Side-chain swaps in a minibinder against a DUF4160 protein

The target is a DUF4160 domain-containing protein from Pseudomonadota.

Target sequence: MLEPLEPKAGQPIPVGEDQSVDAAPFRVVMPTISMFYGIIVALMYEDNDRHHLPHFHVRYQDFKASIAIEDGRVLAGKFPPKQLKLVQAWVELHREDLFADWTLALNGEEPFRIAPLQ

Starting binder sequence: GMTKEEAYKLLQEFAKENFGEPFPSKLTPEEERLIKRAMKYSPRVVLKVFYYIEKKRIKKKKQ

This is the structural model for those sequences.
């Protein structure tokens, strides 16, 4: 599903409109929560029945994977070994923040950003 | 791990120390779901989620 590269004009979706939120088709479904060394880390909103384990998503170039928060293992997809080691180190440092963000995203709340691997 | 009573006491003290208010006596159903989910993981996860809830409440009060 390709999106326009970038909108030219700002078009914020006002918070607190009195209409049904089910009619908000332009909400980002997988917000970015961190970025480091060319790796994009994101969570999917309301991802409650997929894998049955708390997890997040990573992208590097054309590679994508789902990563378990509890131990950093790959649940789905493929990721180059060096970048996977970086992701796994980052999980060790931020596991509790990741569980908090998972909890928020599962409930449809915007997750907070987590410090990149330094 | 954490019991319901332990979670309530911890959140009450955290709210007083960090926001100058006692733990709210009423959570919205959405906020209650968030806290219940966080309780599955650890006390630190509960505190991080609670901090998010209180930040949103503080923004509303400044309206």
């Amino acid at each position: 599903m390709l999106e326009p590269l970038e909108p030219k004009a700002g078009q914020p979706i006002p918070v607190g409109e009195d209409q049904s939120v089910d009619a908000a088709p332009f909400r980002v479904v997988m917000p970015t929560i961190s970025m480091f060394y060319g790796i994009i880390v994101a969570l999917m909103y309301e991802d409650n029945d997929r894998h049955h384990l708390p997890h997040f998503h990573v992208r590097y170039q054309d590679f994508k994977a789902s990563i378990a928060i509890e131990d950093g293992r790959v649940l789905a997809g493929k990721f180059p070994p060096k970048q996977l080691k970086l992701v796994q180190a980052w999980v060790e440092l931020h596991r509790e923040d990741l569980f908090a963000d998972w909890t928020l995203a599962l409930n449809g709340e915007e997750p907070f950003r987590i410090a990149p691997l330094q | 791990g954490m019991t319901k009573e332990e979670a309530y006491k911890l959140l009450q003290e955290f709210a007083k120390e960090n926001f100058g208010e006692p733990f709210p006596s009423k959570l919205t159903p959405e906020e209650e779901r968030l806290i219940k989910r966080a309780m599955k993981y650890s006390p630190r996860v509960v505190l991080k989620v609670f901090y998010y809830i209180e930040k949103k409440r503080i923004k509303k009060k400044k309206q």

All structures and binding effects described here are computed by a prediction model, not measured in a laboratory.

What does A38N do in the binder's second helix? Predicted affinity decreases, and the starting design remains the running best. Ala38 only grazes the target's Thr103, and with asparagine there the model cannot place the binder with confidence. A larger, polar side chain may be hard to fit at this spot.

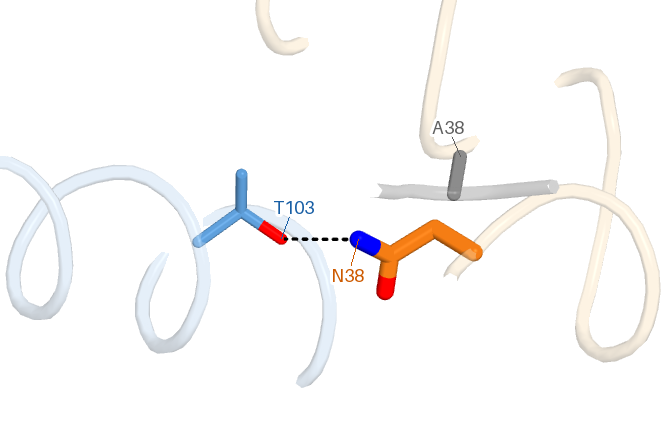
A38N beside target Thr103, with the old side chain in gray, the new one in orange and the target in blue. In every panel, a dashed line is a polar contact in that particular model; some don't hold up in repeat predictions, and the text doesn't count them.

How does Y52H fare in the third helix? It is predicted to boost binding and becomes the running best. Tyr52 rests against the target's Leu104 and hydrogen bonds to its Glu109. Histidine keeps the Leu104 contact and bonds instead to the backbone of target Glu110. The smaller polar ring may fit better where the target's helix gives way to a loop.

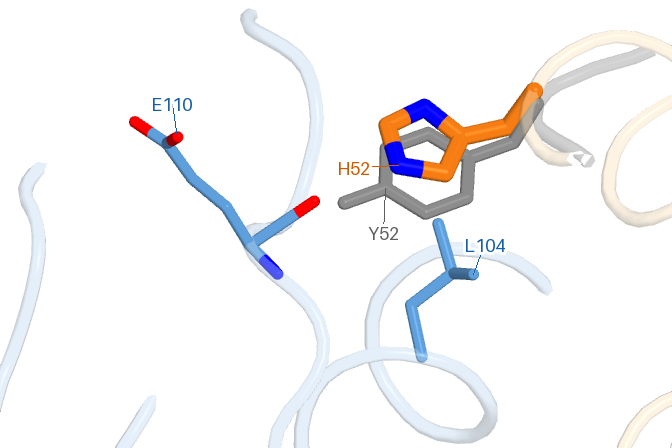
Y52H with target Leu104 and Glu110, the old binder laid onto the new pose.

Does reversing a charge with R37E matter? Predicted affinity is about unchanged, so the swap is not kept. Arg37, in the binder's second helix, lies against target Leu106 and hydrogen bonds to Asn107, whereas glutamate merely brushes Thr103 and Leu106. The arginine's contacts appear dispensable in this design.

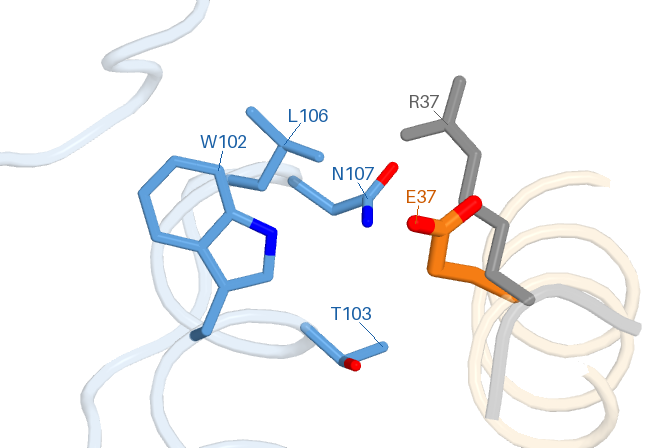
R37E with target Trp102, Thr103, Leu106 and Asn107.

What happens when L47F puts an aromatic ring in the third helix? The design is a poorer predicted binder, and Leu47 stays. Neither side chain makes lasting contact with the target, so the contacts do not explain the result. The bulkier ring might disturb the binder's own packing.

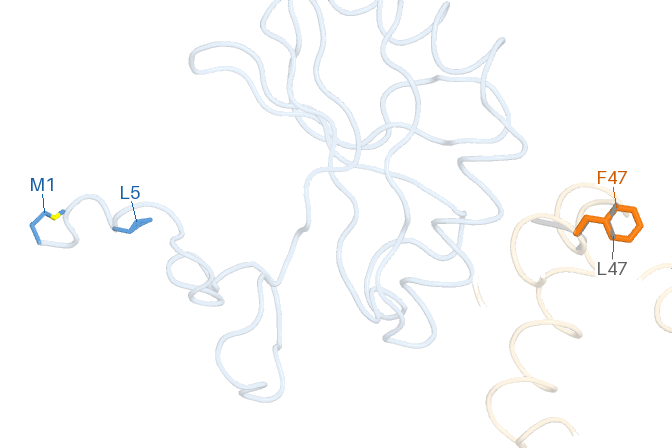
L47F with target Met1 and Leu5.

What comes of E17H+E30D? The model finds binding about as likely as before, and neither swap is carried forward. Binder position 17, in the first helix, has no stable contact with the target in either form. In the second helix, Asp30 keeps both the negative charge of Glu30 and its glancing contact with target Asn107.

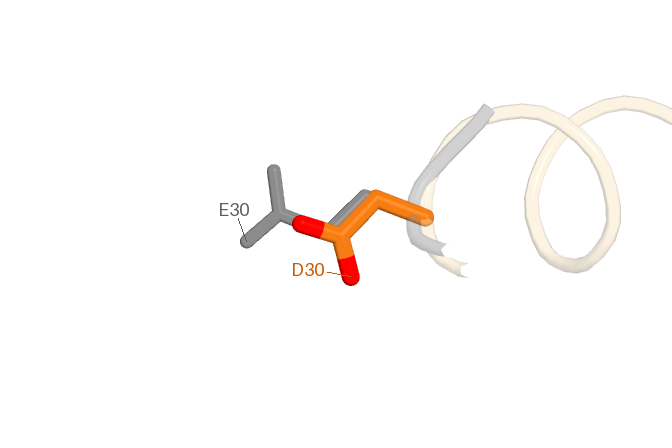
E30D, with the old binder laid onto the new pose and no target residue near enough to draw.

How does the design respond to E17Q+R33S+S42D? It is expected to be a much weaker binder and is dropped. Binder residue 17 stays out of the interface, while Ser33 forms a hydrogen bond to target Asn107, which Arg33 only skims. In the binder's loop between the second and third helices, Ser42 hydrogen bonds to target Glu96; aspartate loses that bond and presses one negative charge against another. Repulsion is a plausible cause, though this step does not isolate it.

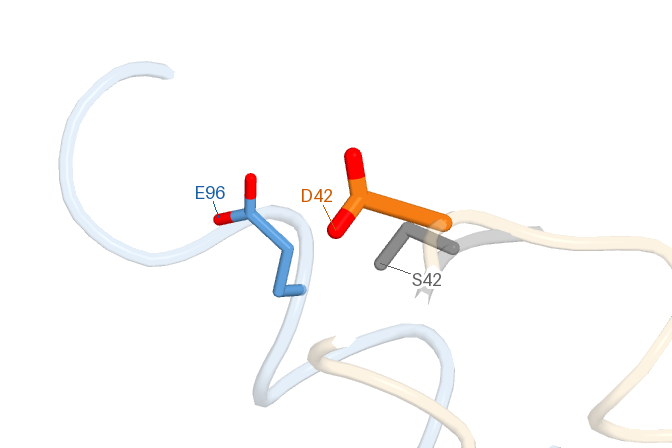
S42D with target Glu96, the old binder laid onto the new pose.

Does L34I, which moves a side chain's branch point, make a difference? Predicted affinity holds roughly level, and the running best keeps leucine. From the binder's second helix, Leu34 touches target Thr103, Leu104 and Asn107. Isoleucine retains only the Asn107 contact, but the binder's Arg37 now also settles against Asn107, perhaps offsetting the loss.

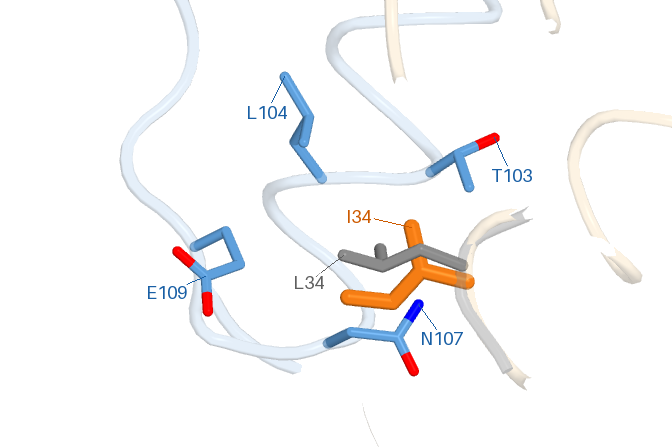
L34I with target Thr103, Leu104, Asn107 and Glu109.

What is the effect of E17A+S42A? The pair is predicted to diminish binding and is set aside. Binder residue 17 again has no lasting partner on the target. Ala42 lacks the hydroxyl that bonds to target Glu96 and hardly reaches that residue, while the binder's His52 gains a contact with target Phe112. The missing hydrogen bond is the likelier cause, although both steps that replace Ser42 also alter position 17.

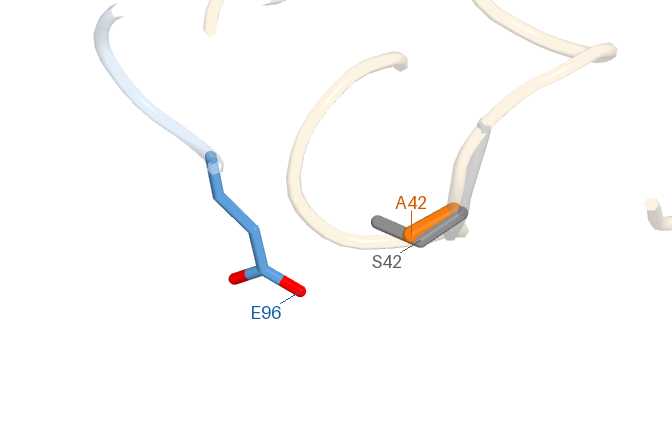
S42A beside target Glu96.

Where does L34M+Y41R+V45L lead? The design is far less likely to bind, by the model, and the running best stands. Before the swaps, binder Leu34 meets target Thr103, Leu104 and Asn107, binder Tyr41 covers Pro54 and Phe99, and binder Val45 sits against Glu96, Phe99 and Ala100. Afterward, no reliable bound arrangement emerges. A charge at 41 may suit that largely nonpolar patch poorly, or leucine may crowd position 45, but no single swap can be blamed.

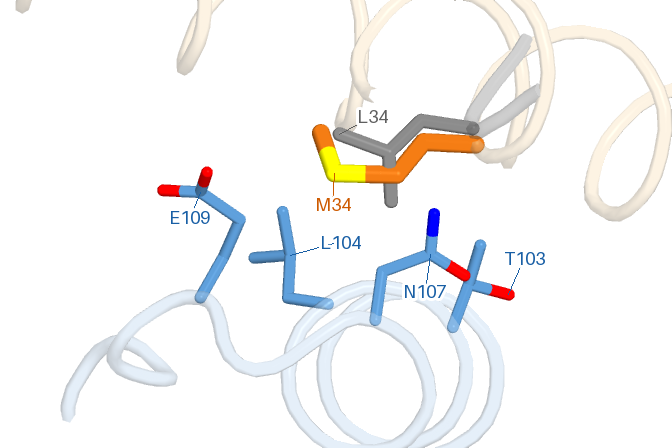
L34M with target Thr103, Leu104, Asn107 and Glu109, the variant laid onto the earlier design's pose.

What about L34M+R37Q, both in the second helix? Predicted affinity increases, making this the running best. Met34 keeps contact with target Thr103 and Asn107 and trades Leu104 for Glu109. Gln37 preserves the hydrogen bond to Asn107 while giving up arginine's contact with target Leu106. Flexible methionine and a neutral amide may fit the end of the target's helix well, though their contributions cannot be separated. Methionine at 34 is evidently tolerated here, which points suspicion in the previous step toward Y41R or V45L.

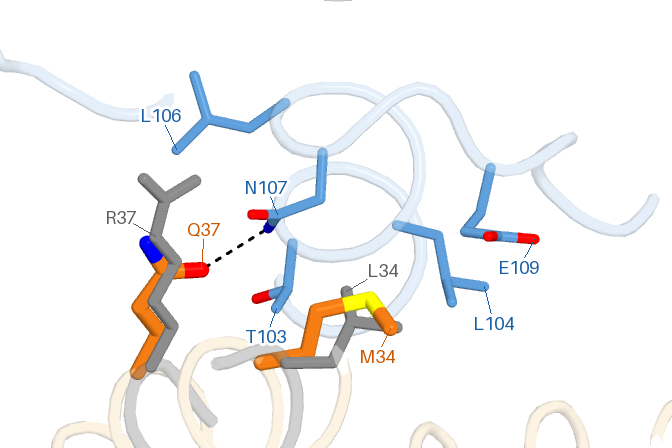
L34M+R37Q with target Thr103, Leu104, Leu106, Asn107 and Glu109.

How does Q37M+K48L+H52Y turn out? Predicted affinity decreases sharply, and none of the swaps is kept. Met37 leans on target Thr103 and Leu106 but loses the hydrogen bond to Asn107. In the binder's third helix, Leu48 still touches target Ala100 but cannot form lysine's salt bridge with Asp97. Tyr52 keeps the contact with target Leu104 and also meets Glu109. Trading polar pairings for nonpolar contact probably hurts, though each swap's share is unknown.

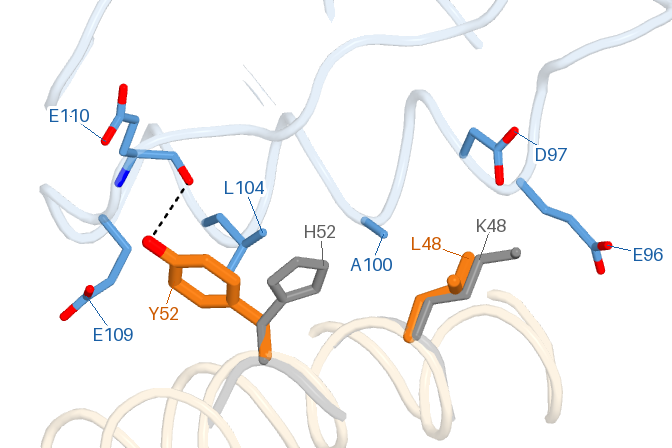
K48L+H52Y with target Glu96, Asp97, Ala100, Leu104, Glu109 and Glu110, the old binder laid onto the new pose.

What follows from E21V+S25G+E30K? The result is expected to be a stronger binder, and all three swaps enter the running best. Binder loop positions 21 and 25 have no persistent target contact before or after. Glu30 has none in the preceding design either, but Lys30 lies along target Asn107 and Glu109, hydrogen bonding to the backbone of the former and forming a salt bridge with the latter. This charge pairing is the most visible explanation, although the loop swaps may contribute.

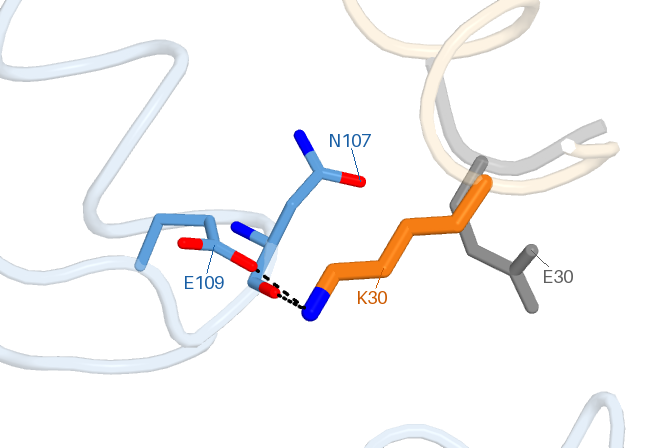
E30K with target Asn107 and Glu109, the old binder laid onto the new pose.

Does K59L, toward the end of the third helix, have an effect? Predicted binding stays much the same, so Lys59 remains. Neither lysine nor leucine engages the target consistently, which fits a position with little role in the interface.

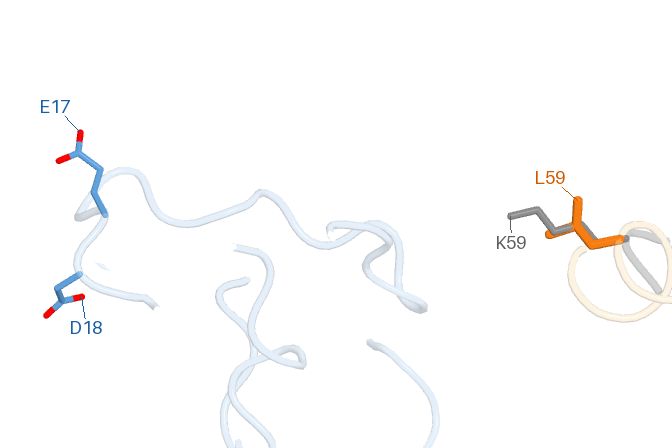
K59L with target Glu17 and Asp18.

What does L47I+K61A do in the same helix? It gives a better predicted binder, which becomes the running best. Neither position holds a contact with the target before or after, so the contacts leave the gain unexplained. An effect on the binder's own fold is possible, and isoleucine, unlike the phenylalanine tried earlier, matches leucine in size. Either swap could be responsible.

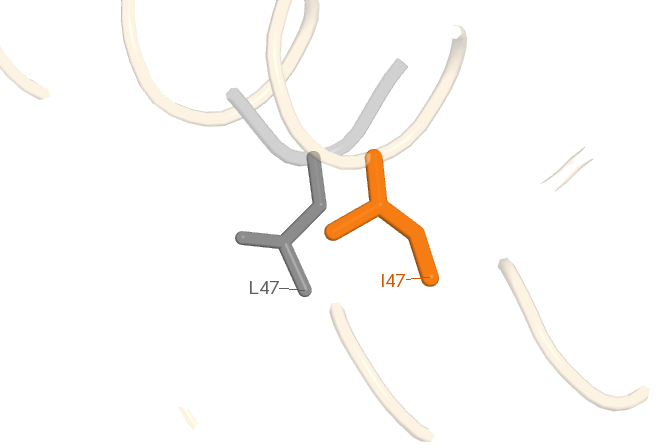
L47I, with no target residue near enough to draw.

How does K48H+K56R compare with the running best? It is less likely to bind, by the model, and both lysines stay. Lys48 runs along target Glu96, Asp97 and Ala100 and forms a salt bridge with Asp97. Histidine, shorter and mostly uncharged, replaces that bridge with a hydrogen bond and touches target Ala100 and Phe112. Arg56 preserves the salt bridge to target Glu109, while the binder's Arg33 loses a hydrogen bond it has by now formed with Asn107. The lost charge pair at 48 is a reasonable suspect.

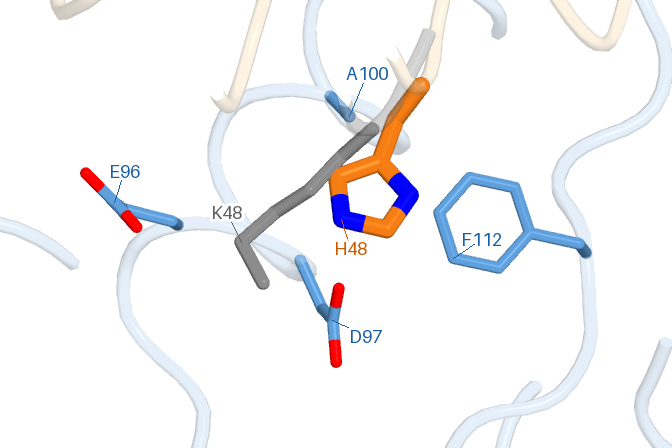
K48H with target Glu96, Asp97, Ala100 and Phe112.

What results from Q37E+Y41F+R44E? The combination is predicted to diminish binding and is not adopted. Glu37 still hydrogen bonds to target Asn107, and Phe41 holds on to target Pro54 and Phe99 while adding Trp102. In the binder's third helix, however, Glu44 turns arginine's salt bridge with target Glu96 into a meeting of like charges, and the binder's Ser42 loses its bond to Glu96 too. That disruption seems the likeliest cause, though R44E is not tested alone.

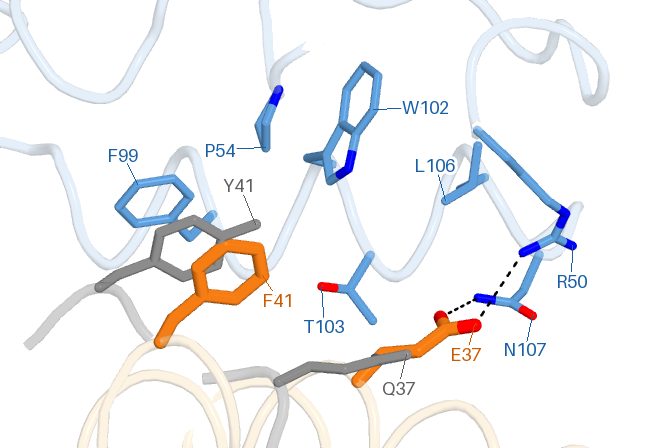
Q37E+Y41F with target Arg50, Pro54, Phe99, Trp102, Thr103, Leu106 and Asn107.

What does K48L do on its own? Predicted affinity decreases, so the running best retains Lys48. Leucine touches target Asp97, Ala100 and Phe112, but the salt bridge to Asp97 is gone, as is the hydrogen bond from binder Arg33 to target Asn107. Every variant that replaces this lysine fares worse, suggesting that nonpolar contact does not make up for its positive charge.

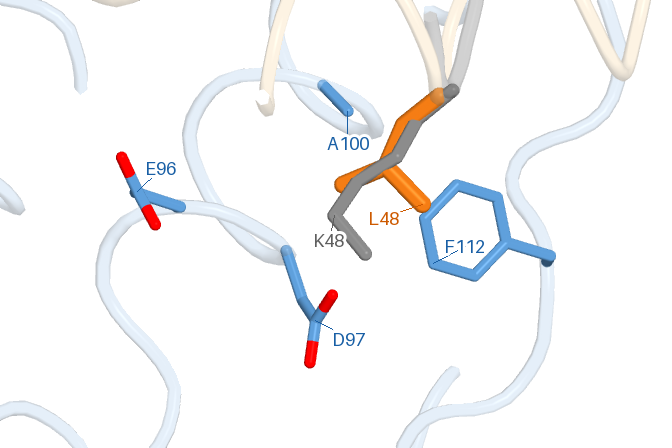
K48L with target Glu96, Asp97, Ala100 and Phe112, the old binder laid onto the new pose.

Which design is best overall? It carries E21V+S25G+E30K+L34M+R37Q+L47I+Y52H+K61A. It is a far better predicted binder than the start, and its interface is modelled with confidence.

Final binder sequence: GMTKEEAYKLLQEFAKENFGVPFPGKLTPKEERMIKQAMKYSPRVVIKVFYHIEKKRIKKAKQ

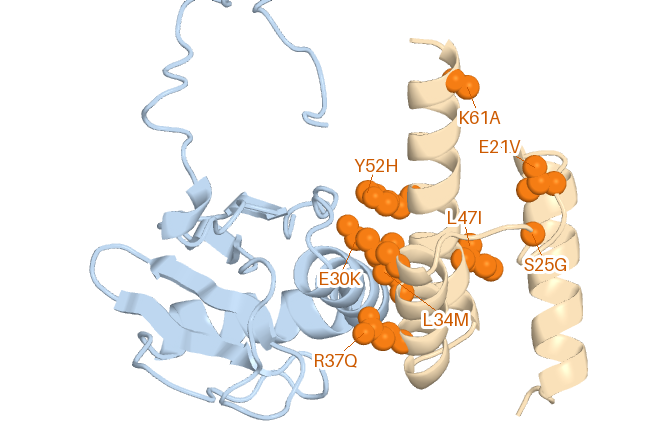
The whole final complex, with the target in pale blue, the binder in pale orange and the side chains that differ from the start as orange spheres.

What does this target want from a binder? The predictions favor positive charges and hydrogen bond donors facing its acidic residues. At one end of the site, binder Ser42 and Arg44 engage target Glu96, and binder Lys48 pairs with Asp97. At the other, binder Lys30 and Lys56 form salt bridges with target Glu109, which is also the hydrogen bond partner of binder His52 in the final design. Nearby, binder Arg33 and Gln37 bond to target Asn107, although position 37 tolerates some change.

Between these polar ends, the predictions favor closely fitting, largely nonpolar side chains: an aromatic ring at binder position 41 over target Pro54 and Phe99, compact valines at 45 and 49 around target Ala100, and a flexible chain such as methionine at 34 beside target Thr103. They disfavor asparagine in place of the binder's small Ala38, phenylalanine at 47 and loss of the charge at 48. On the less direct evidence of combined swaps, they also argue against acidic residues at 42 or 44, removing the Ser42 hydroxyl, and pairing a charge at 41 with extra bulk at 45.